The target is a bacterial CRM domain-containing protein: MTGKQKRFLRALASTMPAVVMIGKGGLEDAVIDSARAAITARELIKVKVLNNAPVDPEETFEELADMLGAELVQVIGHNGVLYKAKKDPKIILPR

The starting antibody Fv has heavy (H:) and light (L:) chains, each numbered sequentially, while target residues take no prefix: VH: QITLKESGPTLVKPTQTLTLTCTVSGFSLTIRNIHWIRQPPGKALEWLGVIRHDGSTDYNAAFMSRLTITKDNSKNQVVLTMNNMDPVDTATYYCARSAQSTRYFDYWGQGTLVTVSS VL: DIQMTQSPSSLSASVGDRVTITCKASQDIDISLAWYQQKPGKAPKLLIYDADQRRTGVPDRFSGSGYGTDFTFTISSLQPEDIATYFCQQAYELPLTFGQGTKLEIK

All structures and binding effects described here are computational predictions, not experimental measurements.

## Trial 1: H:Ser101

The model predicts that H:Ser101→Lys leaves the interface about as strong as before. In CDR-H3, the serine only grazes the target's Glu71, whereas the longer, positive lysine forms a salt bridge with Asp66. H:Ile31 also gains contact with Glu59, but H:Arg97 loses its salt bridge to Glu59, H:Gln100 its hydrogen bond to Asp66, and H:Arg32 its packing against Glu62. Gains and losses appear to cancel, and the starting design remains the incumbent.

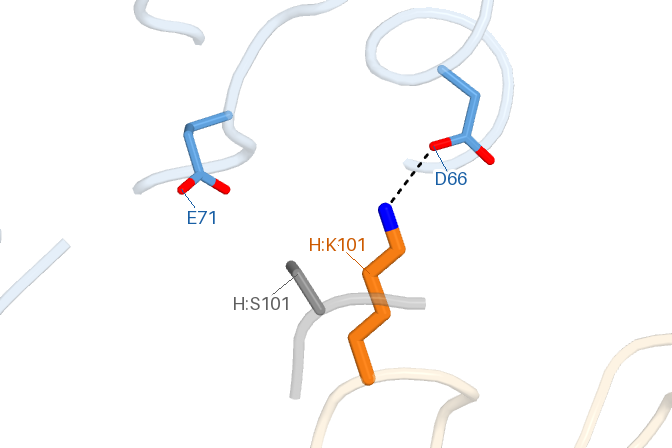
H:Ser101→Lys is shown with the old side chain in gray, the new one in orange, and target Asp66 and Glu71 in blue. The close-ups each come from a single predicted structure, whose polar contacts are dashed; the text follows the consensus of the predictions, so the two can differ.

## Trial 2: H:Arg97, L:Asp30 and L:Tyr49

The H:Arg97→Asn + L:Asp30→Glu + L:Tyr49→Leu variant is predicted to bind far worse. In the incumbent, H:Arg97 pairs with Glu59, L:Asp30 hydrogen-bonds to the Gly3 backbone, and framework residue L:Tyr49 brushes Val75. The variant cannot be placed reliably on the target, so its contacts are unknown. Removing the positive charge or lengthening the acidic side chain could each be costly, but neither effect is isolated.

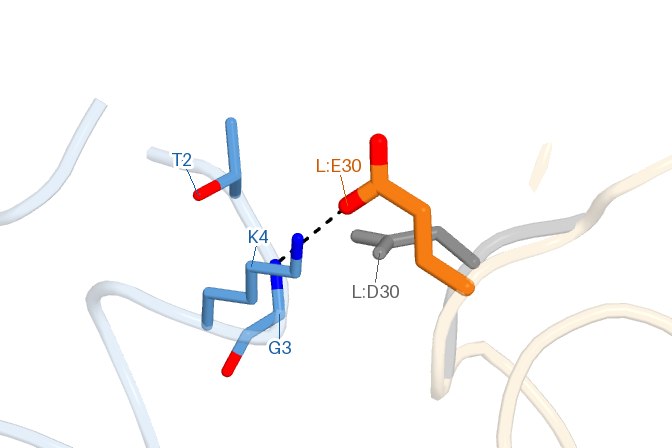
L:Asp30→Glu is shown with target Thr2, Gly3 and Lys4.

## Trial 3: H:Ile31

If H:Ile31→Leu is made, the antibody is expected to bind about equally well. Both isomers make only marginal contact with Asp66 from CDR-H1, so moving the branch point apparently matters little here. The incumbent stays.

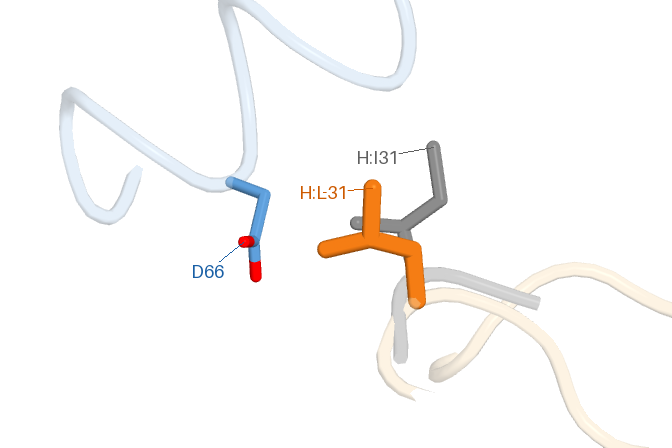
H:Ile31→Leu is shown beside target Asp66.

## Trial 4: H:Gln100

With H:Gln100→Lys, binding is expected to increase relative to the incumbent. The neutral glutamine in CDR-H3 hydrogen-bonds to Asp66, on a target helix, and lysine turns that contact into a salt bridge. Adding charge attraction to an existing polar contact probably explains the gain. This variant becomes the incumbent.

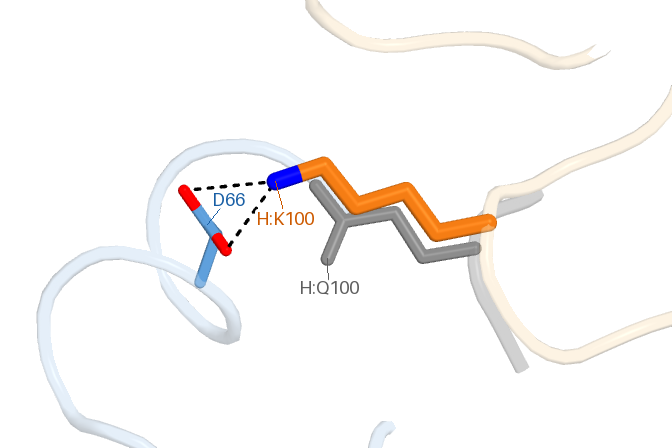
H:Gln100→Lys is shown with target Asp66.

## Trial 5: H:Lys100, H:Ser101 and H:Asp106

The model predicts that H:Lys100→Gln + H:Ser101→Lys + H:Asp106→Thr strengthens the interface. The restored glutamine rests against Asp66 without a salt bridge, and H:Lys101 skims Gly69 and Ala70 where serine had no stable partner. H:Thr106 makes no lasting contact, but it replaces a negative charge close to Glu58 and Glu59. Meanwhile, H:Arg32 gains salt bridges to Glu62 and Asp66, and H:Arg97 pairs with Glu62.

This variant differs from that of trial 1 only by H:Asp106→Thr, which points to relief of charge repulsion as the likely benefit. It becomes the incumbent.

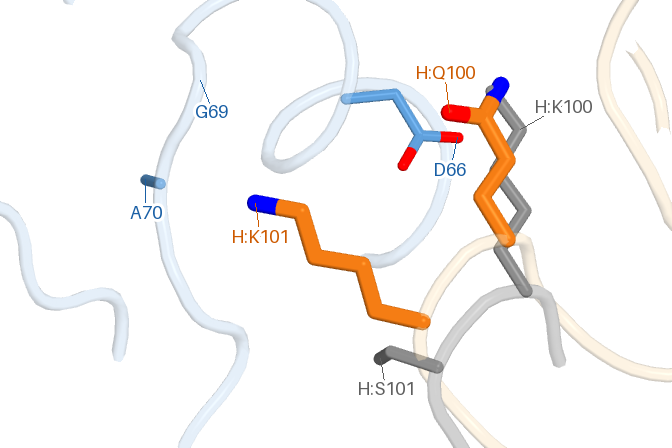
H:Lys100→Gln + H:Ser101→Lys is shown with target Asp66, Gly69 and Ala70.

## Trial 6: H:Tyr107 and L:Ile31

For H:Tyr107→Phe + L:Ile31→Leu, the prediction is much weaker binding. The CDR-H3 tyrosine lightly touches Glu58 and Glu59, while phenylalanine, lacking the hydroxyl, brushes only Glu59. In CDR-L1, leucine keeps isoleucine's packing against Gly3 and also reaches Arg7. These modest differences do not explain so large a loss, and neither change is kept.

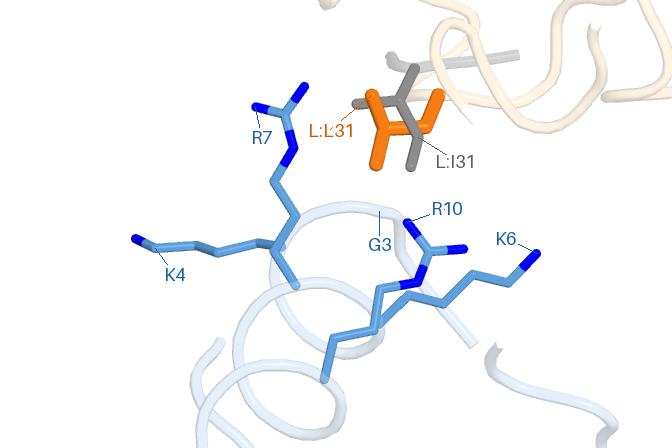
L:Ile31→Leu is shown with target Gly3, Lys4, Lys6, Arg7 and Arg10.

## Trial 7: H:Ile31 and H:Arg32

If H:Ile31→Leu + H:Arg32→Lys is made, the antibody is predicted to bind better. Where isoleucine only grazed Glu63 and Asp66, leucine settles against Met67, a suitable nonpolar partner. Lysine preserves arginine's salt bridges to Glu62 and Asp66. H:Gln100 gains backbone-mediated hydrogen bonds with Asp66, and H:Lys101 packs against Gly69. Lost are the contacts of H:Ile2 with Glu59, L:Asp52 with Arg7 and L:Gln53 with Gln74.

Leucine alone was neutral in trial 3, so its fit against Met67 may depend on the neighbouring lysine or the intervening CDR-H3 changes. The pair is carried forward in the new incumbent.

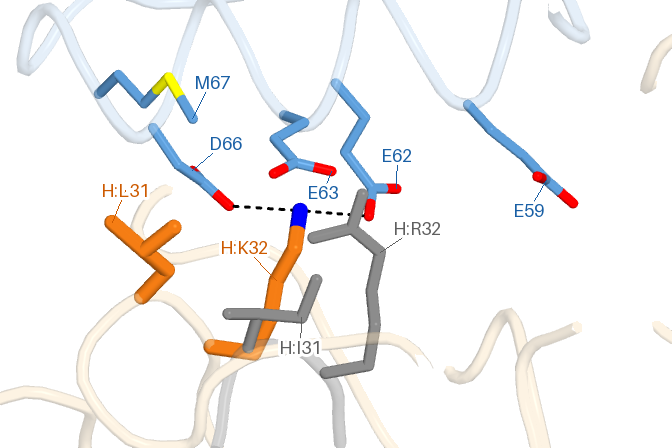
H:Ile31→Leu + H:Arg32→Lys is shown with target Glu59, Glu62, Glu63, Asp66 and Met67.

## Trial 8: H:Thr106

With H:Thr106→Ser, binding is expected to stay level with the incumbent. Both small, neutral side chains lie at the edge of contact with Glu62, suggesting that threonine's extra methyl group contributes little. Threonine is retained.

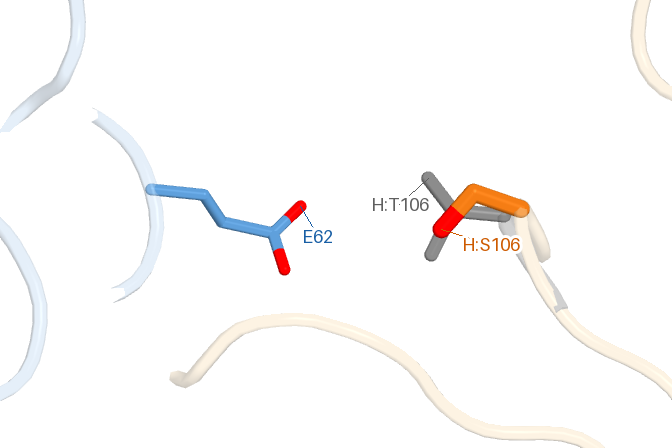
H:Thr106→Ser is shown beside target Glu62.

## Trial 9: L:Thr56

According to the model, L:Thr56→Ala leaves binding essentially intact. This CDR-L2 threonine packs against Glu58 and hydrogen-bonds to it through both backbone and side chain. Alanine keeps the packing and the backbone bond, so the hydroxyl appears dispensable. The incumbent is unchanged.

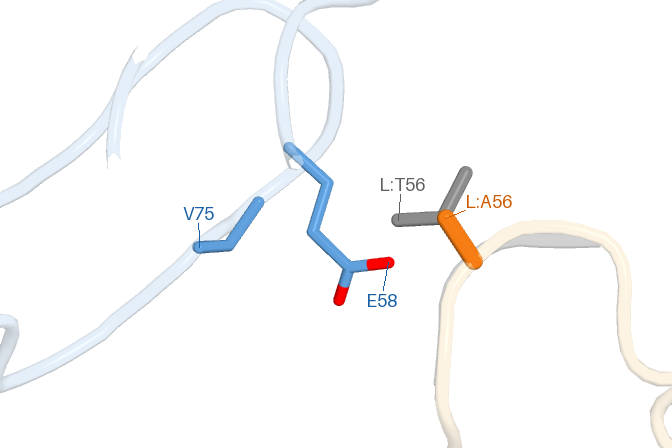
L:Thr56→Ala is shown with target Glu58 and Val75.

## Trial 10: H:Ala99, L:Asp50 and L:Gln53

The H:Ala99→Lys + L:Asp50→Tyr + L:Gln53→Trp variant is predicted to bind far worse. In the incumbent, H:Ala99 sits against Glu62, while in CDR-L2, L:Asp50 forms salt bridges with Lys6 and Arg10, and L:Gln53 lies against Arg10. No dependable binding arrangement emerges for the variant. Losing the acidic partner of this basic patch is a plausible cause, as is crowding by the larger side chains. All three changes are discarded.

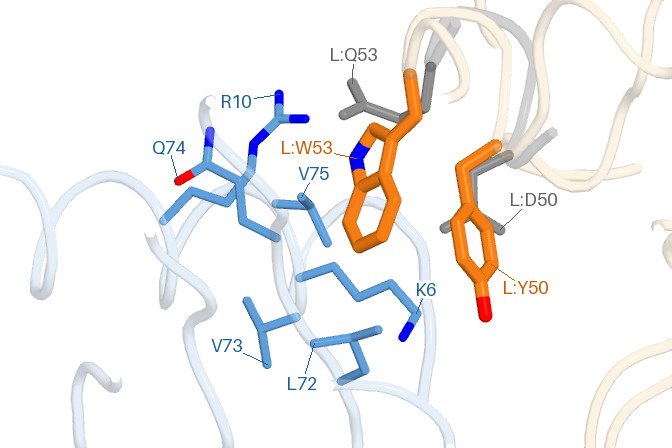
L:Asp50→Tyr + L:Gln53→Trp is shown with target Lys6, Arg10 and Leu72 through Val75.

## Trial 11: H:Thr106, L:Tyr49 and L:Arg55

If H:Thr106→Gly + L:Tyr49→Phe + L:Arg55→His is made, predicted binding falls sharply. Glycine gives up a faint contact with Glu62, and phenylalanine grazes Glu58 as tyrosine did. Histidine, shorter than arginine and usually neutral, reduces the salt bridge with Glu58 to a hydrogen bond.

Elsewhere, H:Tyr107 loses its packing against Glu59 and L:Thr56 its side-chain bond to Glu58, although new contacts appear, including H:Ile2 with Glu59. Weaker charge pairing at Glu58 is a reasonable explanation, but glycine may also loosen CDR-H3. The incumbent stands.

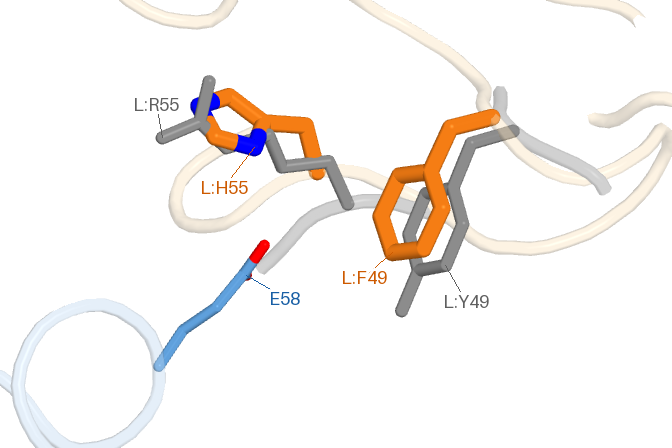
L:Tyr49→Phe + L:Arg55→His is shown with target Glu58.

## Trial 12: L:Asp30

With L:Asp30→Ala, binding is expected to drop far below that of the incumbent. The CDR-L1 aspartate lies against Thr2 and hydrogen-bonds to the backbone of Gly3. Alanine touches Gly3, but its side chain cannot accept a hydrogen bond. The contacts of H:Leu31 with Met67 and H:Lys101 with Gly69 also disappear, while H:Lys32 gains Glu63 and L:Tyr67 gains Arg7 as partners. This single change suggests that the aspartate helps position the whole Fv, and it is retained.

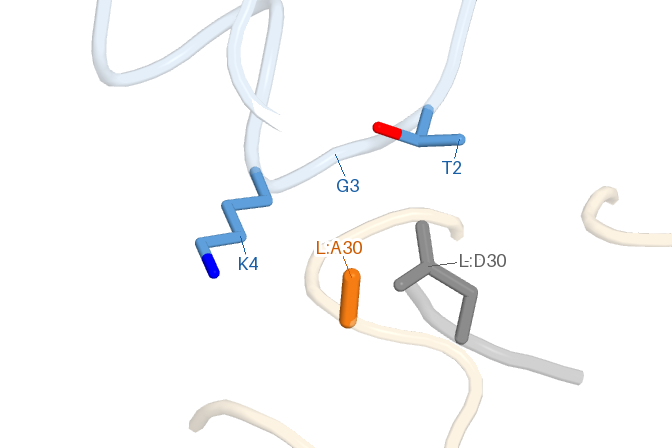
L:Asp30→Ala is shown with target Thr2, Gly3 and Lys4.

## Trial 13: L:Arg55 and L:Thr56

The model predicts that L:Arg55→Asn + L:Thr56→Tyr greatly weakens the interface. The original residues hold Glu58 through a salt bridge, hydrogen bonds and packing. Asparagine finds no stable partner, tyrosine lies against Gly77 instead, and the antibody binds in a different orientation. Losing the hold on Glu58 probably matters, though lost charge and added bulk cannot be separated. The variant is set aside.

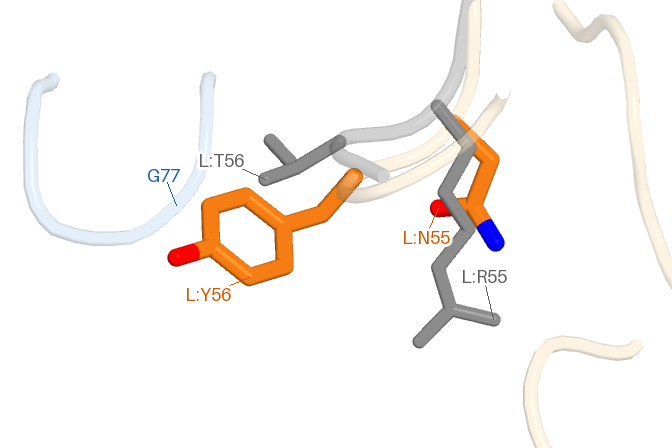
L:Arg55→Asn + L:Thr56→Tyr is shown with target Gly77, the old binder superimposed on the new pose.

## Trial 14: H:Ala99

For H:Ala99→Pro, the prediction is about the same binding. Proline rests against Glu62 as alanine does, although H:Lys101 loses its packing against Gly69 and Ala70. CDR-H3 seems to accommodate the compact, rigid ring without benefiting from it, and alanine stays.

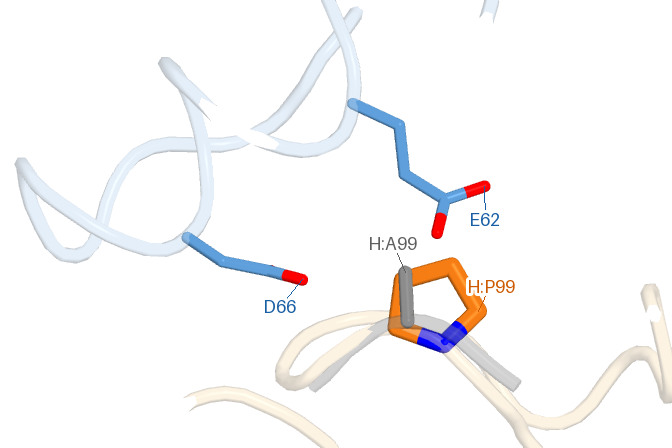
H:Ala99→Pro is shown with target Glu62 and Asp66.

## Trial 15: H:Lys101 and L:Thr56

If H:Lys101→Leu + L:Thr56→Ser is made, the antibody is expected to bind about equally well. Lysine lies along Gly69, Ala70 and Glu71, whereas leucine contacts only Ala70. Serine keeps the backbone bond and packing with Glu58 but loses the side-chain bond, and H:Lys32 gains a salt bridge to Glu63. The charge of H:Lys101 thus appears unnecessary in this setting. The incumbent remains.

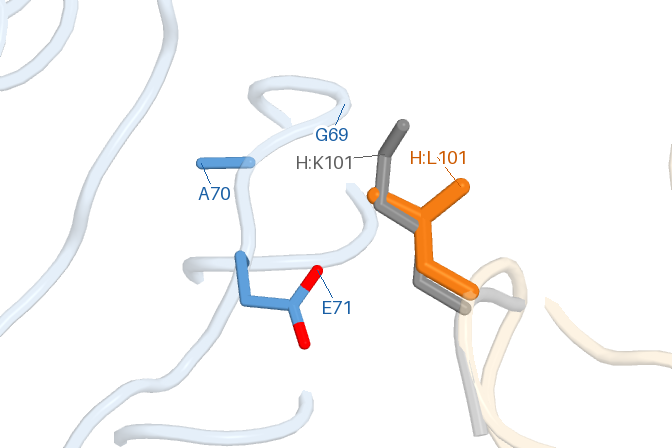
H:Lys101→Leu is shown with target Gly69, Ala70 and Glu71.

## Trial 16: H:Ala99 and H:Thr106

With H:Ala99→Lys + H:Thr106→Tyr, binding is expected to decrease steeply. Lysine keeps alanine's contact with Glu62 and adds a salt bridge to Glu58, while tyrosine trades threonine's faint touch on Glu62 for packing against Glu58. However, the antibody shifts. H:Leu31 leaves Met67, and the salt bridges from H:Lys32 to Asp66 and H:Arg97 to Glu62 break. New contacts, such as H:Lys32 with Glu59, do not compensate. The added bulk probably displaces the heavy-chain loops, and neither change is kept.

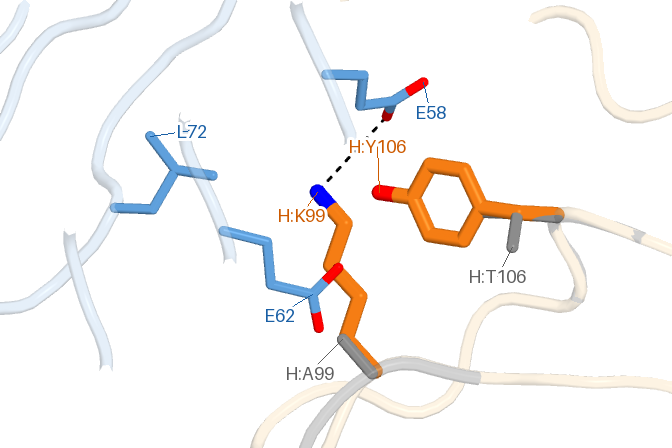
H:Ala99→Lys + H:Thr106→Tyr is shown with target Glu58, Glu62 and Leu72, the old binder superimposed on the new pose.

## The final design

The best design is the incumbent established in trial 7: VH: QITLKESGPTLVKPTQTLTLTCTVSGFSLTLKNIHWIRQPPGKALEWLGVIRHDGSTDYNAAFMSRLTITKDNSKNQVVLTMNNMDPVDTATYYCARSAQKTRYFTYWGQGTLVTVSS VL: DIQMTQSPSSLSASVGDRVTITCKASQDIDISLAWYQQKPGKAPKLLIYDADQRRTGVPDRFSGSGYGTDFTFTISSLQPEDIATYFCQQAYELPLTFGQGTKLEIK

It carries H:Ile31→Leu + H:Arg32→Lys + H:Ser101→Lys + H:Asp106→Thr and is predicted to bind far better than the starting Fv, with a confidently modelled interface.

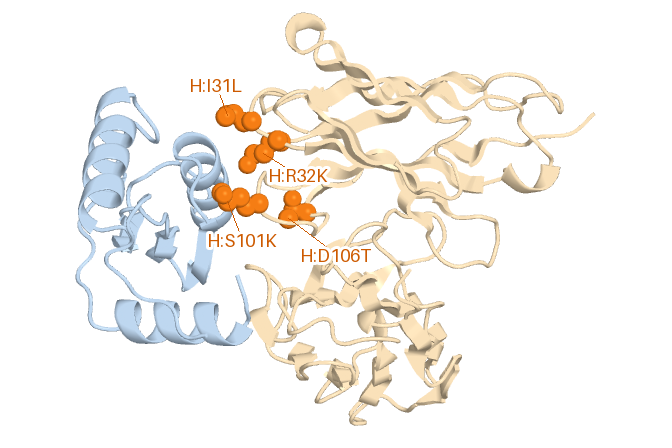
The final complex is shown with the target in pale blue, the binder in pale orange, and side chains that differ from the start as orange spheres.

## What the target wants

The predictions favor positive side chains facing the target's acidic helical surface: H:Lys32 at Glu62 and Asp66, H:Arg97 at Glu62, and L:Arg55 at Glu58. Around them, they favor nonpolar H:Leu31 against Met67, a compact residue at H:99 and a small, neutral one at H:106. H:Gln100 and H:Tyr107 supply hydrogen bonds to Asp66 and Glu59, respectively. Near the target's amino terminus, acidic partners are favored: L:Asp30 for the Gly3 backbone and, on less direct evidence, L:Asp50 for Lys6 and Arg10. H:101 tolerates lysine or leucine, and L:56 accepts small residues that preserve its backbone bond to Glu58.

The predictions argue against a negative charge at H:106 and against trimming L:Asp30 to alanine. From combined changes only, they also caution against removing the charged anchors, adding bulk at H:99, H:106, L:53 or L:56, and pairing H:Tyr107→Phe with L:Ile31→Leu. A new salt bridge is most promising when the surrounding contacts survive it.